Shaping a minibinder for the UPF0102 protein AU468_06085

A phenylalanine sits in a loop at one edge of the site on our target, the UPF0102 protein AU468_06085 from Alkalispirochaeta. Beside it, helices and strands present a largely hydrophobic surface with charged residues around the rim. No binder here has been made or tested: all structures and binding effects are computed.

Target sequence: MKSTHRKGQEGEARAVAWLEEKGCQILARNFRCRAGEVDIVGEEGGTILFVEVKAWRVFPEDALERALGPRKQGRITGAARVFLQKNPQFRDRSLRFDVICIDQGAGTVRHIQGAFEAACPE

Starting binder, 70 residues: SLEKAIERLKKVFKGANKLLIKVFLVMLESANEEDRKEIEKNFLRFVKRRPKKLKKLGITLEEIEKEVKQ

The binder meets the target mainly with its second and third helices. Each round changes the current lead, the best design so far, and is judged against it.

1. Binder F24 rests on target L64, and binder M27 on target F59. Is the binder predicted to attach better after F24V and M27Y? No, about as before, so the starting design remains the current lead. V24 touches target F59, while Y27 spreads over the target's W56 to F59, C101 and R110 and hydrogen-bonds to the W56 backbone. Losses elsewhere, including the salt bridge from binder E29 to target R110, may cancel these gains.

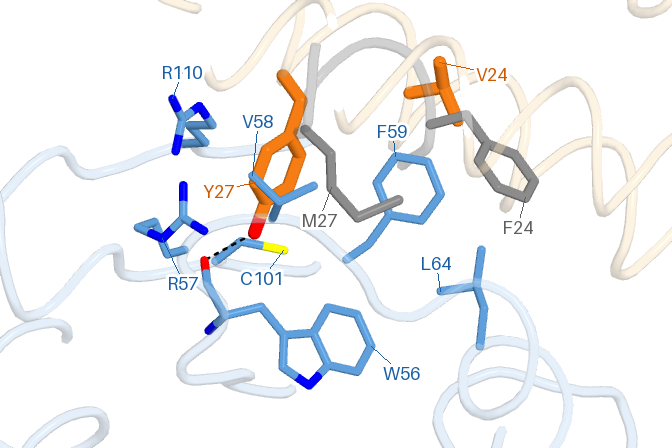
F24V and M27Y near target W56, F59, L64 and R110, with old side chains in gray, new ones in orange and target residues in blue. Here and below, any dashes link polar atoms that lie close in one sampled model; the text follows the consensus of the predictions, so the two can differ.

2. Binder A16 lies against target P70, and binder N42 touches target P60 and hydrogen-bonds to the F59 backbone. What happens to predicted affinity with A16L and N42D? It falls sharply, and both are dropped. The variant has no reliable placement on the target. Leucine may be too bulky beside P70, or aspartate, which lacks asparagine's hydrogen-bond donor, may suit the loop poorly.

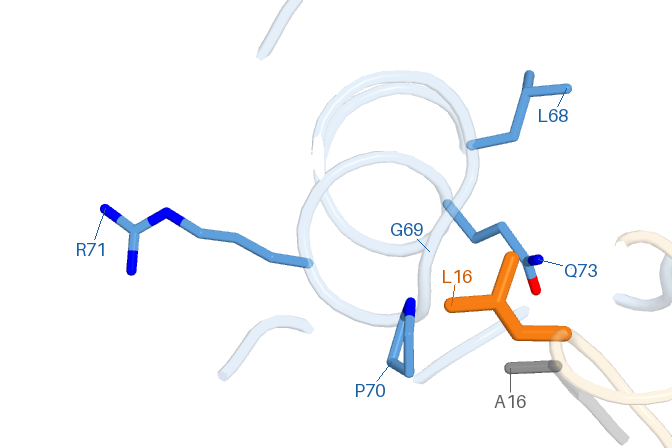
A16L, laid onto the earlier design's pose, near target G69, P70 and Q73.

3. Binder V26 contacts target R110 and I112, with a backbone hydrogen bond to R110, and binder M27 meets target F59. In the model, do V26Q and M27V tighten or loosen the complex? They loosen it greatly, leaving its arrangement uncertain, and neither is kept. Glutamine brings a polar group to a nonpolar contact, and valine has less reach than methionine; either could be responsible.

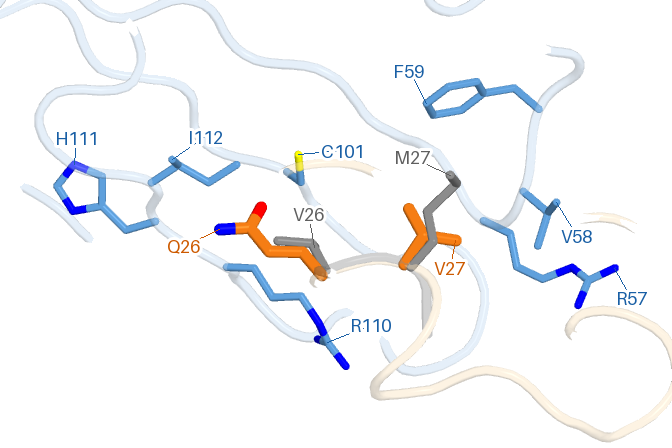
V26Q and M27V, laid onto the earlier design's pose, near target F59, R110 and I112.

4. Binder V26 sits on target R110 and I112, binder N42 on target F59 and P60, and binder E40 makes no lasting contact. Should we expect better attachment after V26I, E40M and N42S? No, the binder is predicted to attach less well, and the current lead stands. With no dependable model of this complex, contacts cannot tell us which change is costly.

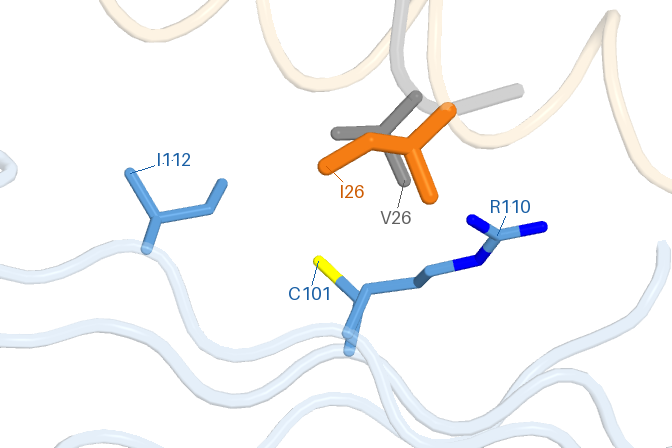
V26I beside target C101, R110 and I112.

5. Binder I39 leans on target V58, and binder N42 on target F59 and P60. How does computed affinity respond to I39V and N42S? It rises, and this variant becomes the current lead. V39 still meets V58, and S42 keeps the hydrogen bond to the F59 backbone. Smaller side chains may let the third helix settle more comfortably against this target loop, though the credit cannot be divided between them.

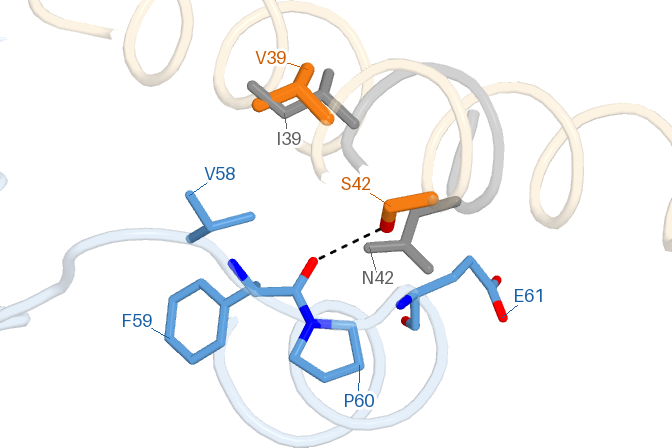
I39V and N42S along target V58, F59, P60 and E61.

6. Binder E38 touches target V58, while binder I21 has no regular partner on the target. Do I21A and E38K make the modelled complex tighter or looser? Looser, so both are set aside. K38 only grazes V58. Farther off, binder A16 loses a backbone hydrogen bond to target Q73, and binder L20 leaves target L68. A21 still makes no lasting contact, so any effect it has is probably indirect, perhaps through the binder's own fold.

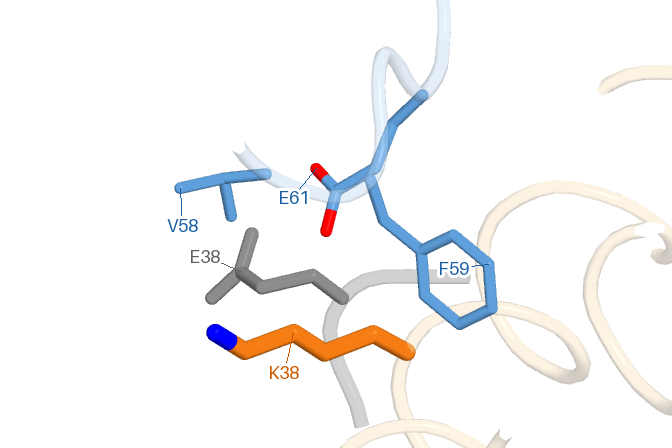
E38K near target V58, F59 and E61.

7. Binder A16 touches target P70 and bonds through its backbone to Q73, binder N17 brushes target E65, and binder F24 rests on target L64. Do A16P, N17D and F24Y improve predicted attachment? Yes, the binder attaches better in the model, and all three enter the current lead. P16 and Y24 keep the old contacts, binder S42 picks up target P60, and D17 lies near the like charge of E65. These contacts hardly explain the gain. Proline and aspartate both suit the beginning of a helix, so they may steady the second one.

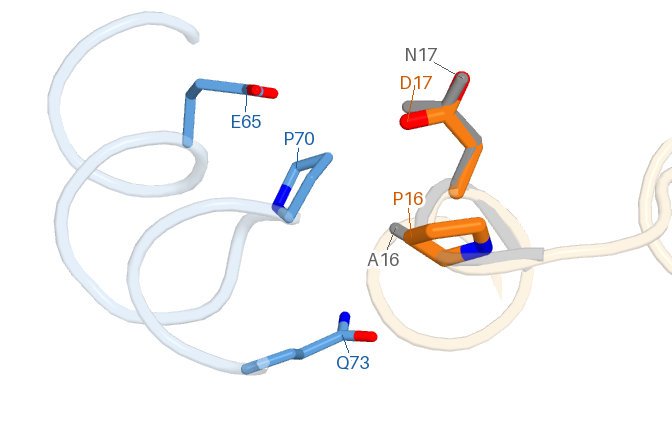
A16P and N17D near target E65, P70 and Q73.

8. Binder K10 has no persistent target contact, binder P16 meets target P70 and Q73, and binder Y24 meets target L64. Where does predicted affinity go with K10L, P16A and Y24F? It falls, and the current lead is retained. The changed positions keep their partners, although binder E38 slips off target V58. Undoing two changes from round 7 hints that P16 or Y24 is useful, but K10L clouds the comparison.

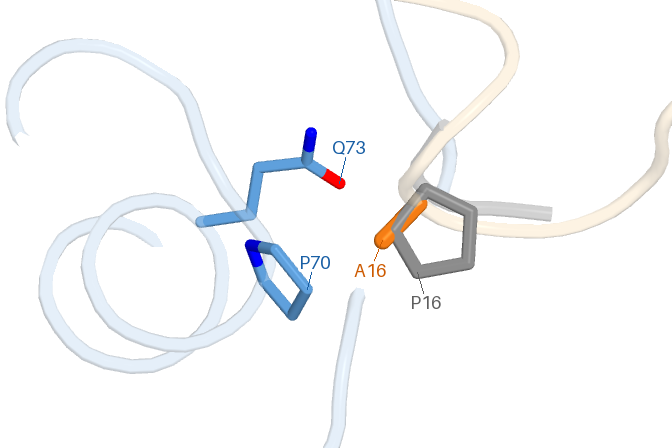
P16A beside target P70 and Q73.

9. Binder V26 now lies on target C101, R110 and I112, and binder E38 on target V58. Is the modelled complex tightened or loosened by V26I and E38K? Neither; it holds about as well, and the current lead stays. I26 keeps valine's partners, and K38 moves to target F59 and E61. Both changes appear tolerable here, which suggests that the setbacks in rounds 4 and 6 depended on the accompanying changes or the surrounding sequence.

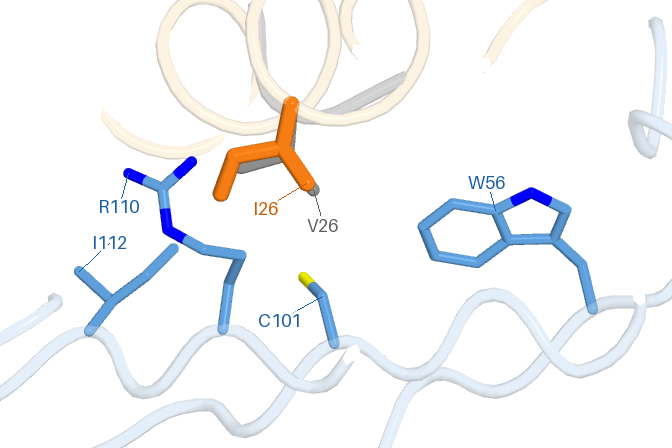
V26I among target W56, C101, R110 and I112.

10. Binder D35 and R49 form salt bridges with target R57 and E61 respectively, and binder D35 and V39 both touch target V58. Is attachment expected to improve with D35A, V39N and R49Q? No, the prediction is much weaker, and all are discarded. A35 merely touches R57, N39 hydrogen-bonds to the R57 backbone, and Q49 skims target D62. The lost charge pairing may matter, as may trading a hydrophobic contact with the loop for a polar one.

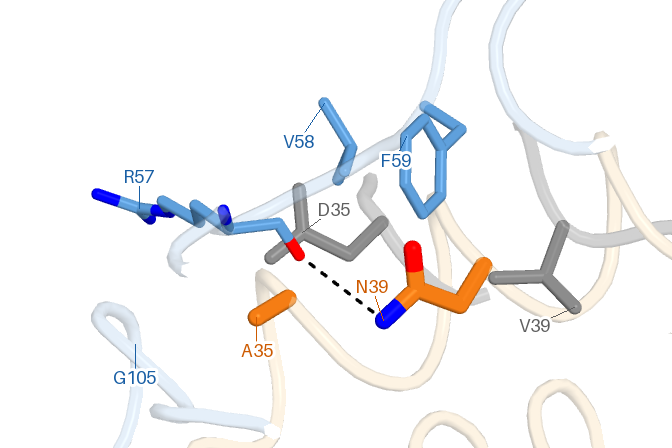
D35A and V39N near target R57, V58 and F59.

11. Binder L19 nestles against target L68, Q73, V99 and A115, binder L20 against target L64, E65, L68 and G69, and binder F46 just reaches target E61. What becomes of computed affinity after L19Q, L20F and F46L? It drops steeply, so the current lead remains. No trustworthy binding position emerges. A polar glutamine in this oily patch is a plausible cause, as is a rigid ring in the space that leucine filled.

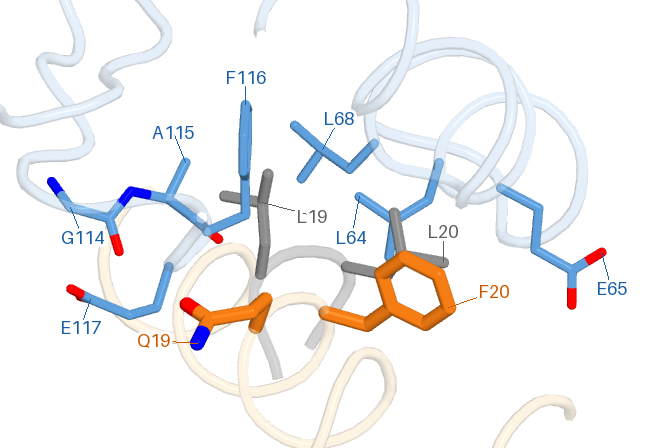
L19Q and L20F near target L64, L68, A115 and F116.

12. Binder L19 and L20 together cover the target patch around L64, L68 and V99. In the model, do L19V and L20R tighten or loosen the complex? They loosen it severely and are not carried forward. Again the binder's placement is unresolved. Valine may fall short of the patch, while arginine would bring a charge onto the target's leucines, a cost that nearby target E65 may not repay.

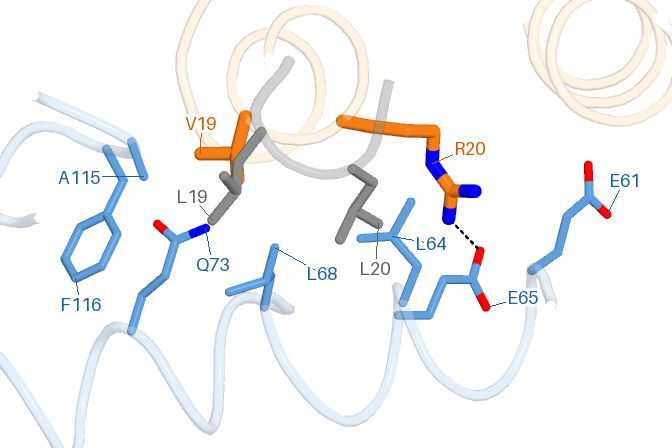
L19V and L20R near target L64, E65, L68 and A115.

13. Binder L20 contacts target L64, E65, L68 and G69, while binder D35 pairs with target R57 and touches V58. Does the model have the binder attaching better after L20I and D35G? Yes, and both join the current lead. I20 keeps L64 and E65, and G35 gives up the salt bridge. Binder V23 gains target L68 and C101, and binder M27 gains target P60, so the second helix may seat better. The R57 bridge appears dispensable, which shifts suspicion in round 10 toward V39N and R49Q.

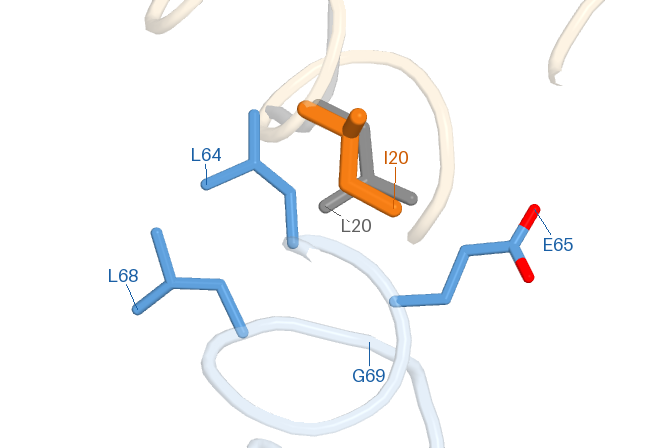
L20I beside target L64, E65, L68 and G69.

14. Binder L19 sits among target L68, V99, A115 and F116, and binder M27 among target W56, F59, P60 and L64. What happens to modelled affinity when L19Y and M27Q are introduced? It falls a long way, and both are rejected. The complex has no dependable arrangement. Tyrosine may overfill the space at 19, and glutamine, though close to methionine in length, may be too polar for the target's aromatic rings.

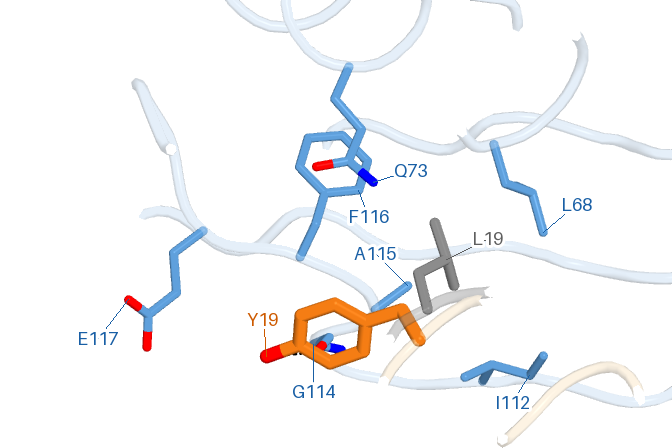
L19Y near target L68, I112, A115 and F116.

15. Binder P16 meets target P70 and Q73, and binder I20 meets target L64 and E65. Do P16A and I20Y tighten or loosen the computed complex? They loosen it greatly, and the current lead is kept. A16 lacks the backbone bond to Q73. Y20 adds target L68 and G69, but binder V23 and M27 lose the contacts they gained in round 13. The large ring may prop the helix away from the surface, although the loss of proline could contribute.

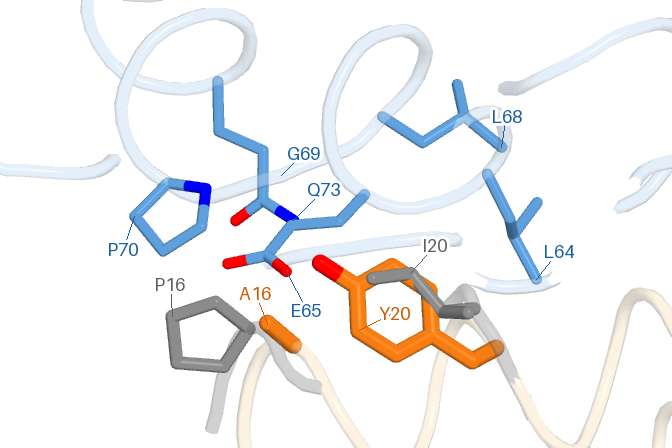
P16A and I20Y near target L64, L68, P70 and Q73.

16. Binder K22 lightly brushes target I112, G114 and A115, and binder V26 rests on target C101, R110 and I112. Is better attachment predicted after K22Y and V26Y? No, it is far poorer in the model, and neither stays. Y22 hydrogen-bonds to target R110, and Y26 hydrogen-bonds to target T108 and reaches W56. Meanwhile binder L19, V23 and S30 lose packing on target V99, L68 and D103 respectively. The new bonds seem to come at the price of the helix's close fit.

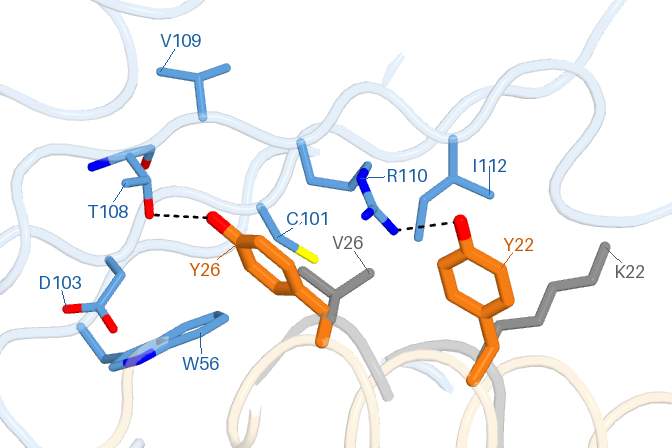
K22Y and V26Y near target W56, T108, R110 and I112.

17. Binder S42 touches target F59, and binder R50 forms a salt bridge with target E65. How does predicted affinity fare with S42W and R50Y? It falls heavily, so both are left out. W42 contacts target F59 and A63, while Y50 scarcely meets E65. Losing the salt bridge, crowding the loop with tryptophan, or both could account for this.

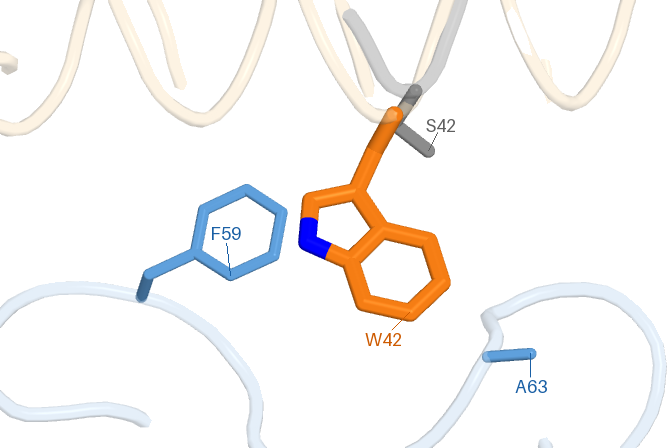
S42W beside target F59 and A63.

The best design overall comes from round 13 and carries A16P, N17D, L20I, F24Y, D35G, I39V and N42S. It is predicted to bind far better than the start, with a confidently modelled interface.

Final binder: SLEKAIERLKKVFKGPDKLIIKVYLVMLESANEEGRKEVEKSFLRFVKRRPKKLKKLGITLEEIEKEVKQ

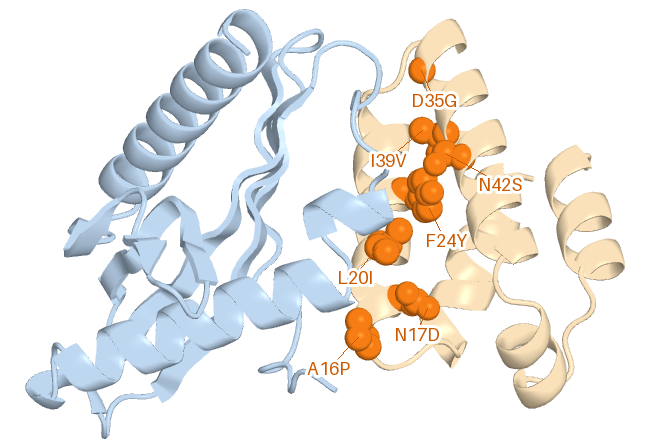
The whole final complex, with the target in pale blue, the binder in pale orange and side chains that differ from the start as orange spheres.

What does this target want from a binder? The predictions favor a helix with medium-sized hydrophobic side chains lying close against it: binder L19 on target L68, V99, A115 and F116, binder I20 and V23 on target L64, and valine or isoleucine at binder 26 on target C101, R110 and I112. Binder M27 covers target W56 and F59, where tyrosine also seems tolerable. Binder P16 against target P70 and binder Y24 against target L64 belong to the favored combination.

Along the target's F59 loop, the predictions favor compact residues such as binder V39 and S42. At the rim, the best model pairs binder E29 with target R110, binder S30 with target D103, and binder R49 and R50 with target E65.

The models argue against polar or charged side chains at binder 19, 20, 26, 27 and 39, large rings at 19, 20, 26 and 42, shortening 19 or 27 to valine, leucine at 16, and removing the arginines at 49 or 50. Every round combines changes, so these are inferences about individual positions. Across the rounds, a close fit of the whole helix appears to count for more than extra contacts from any one side chain.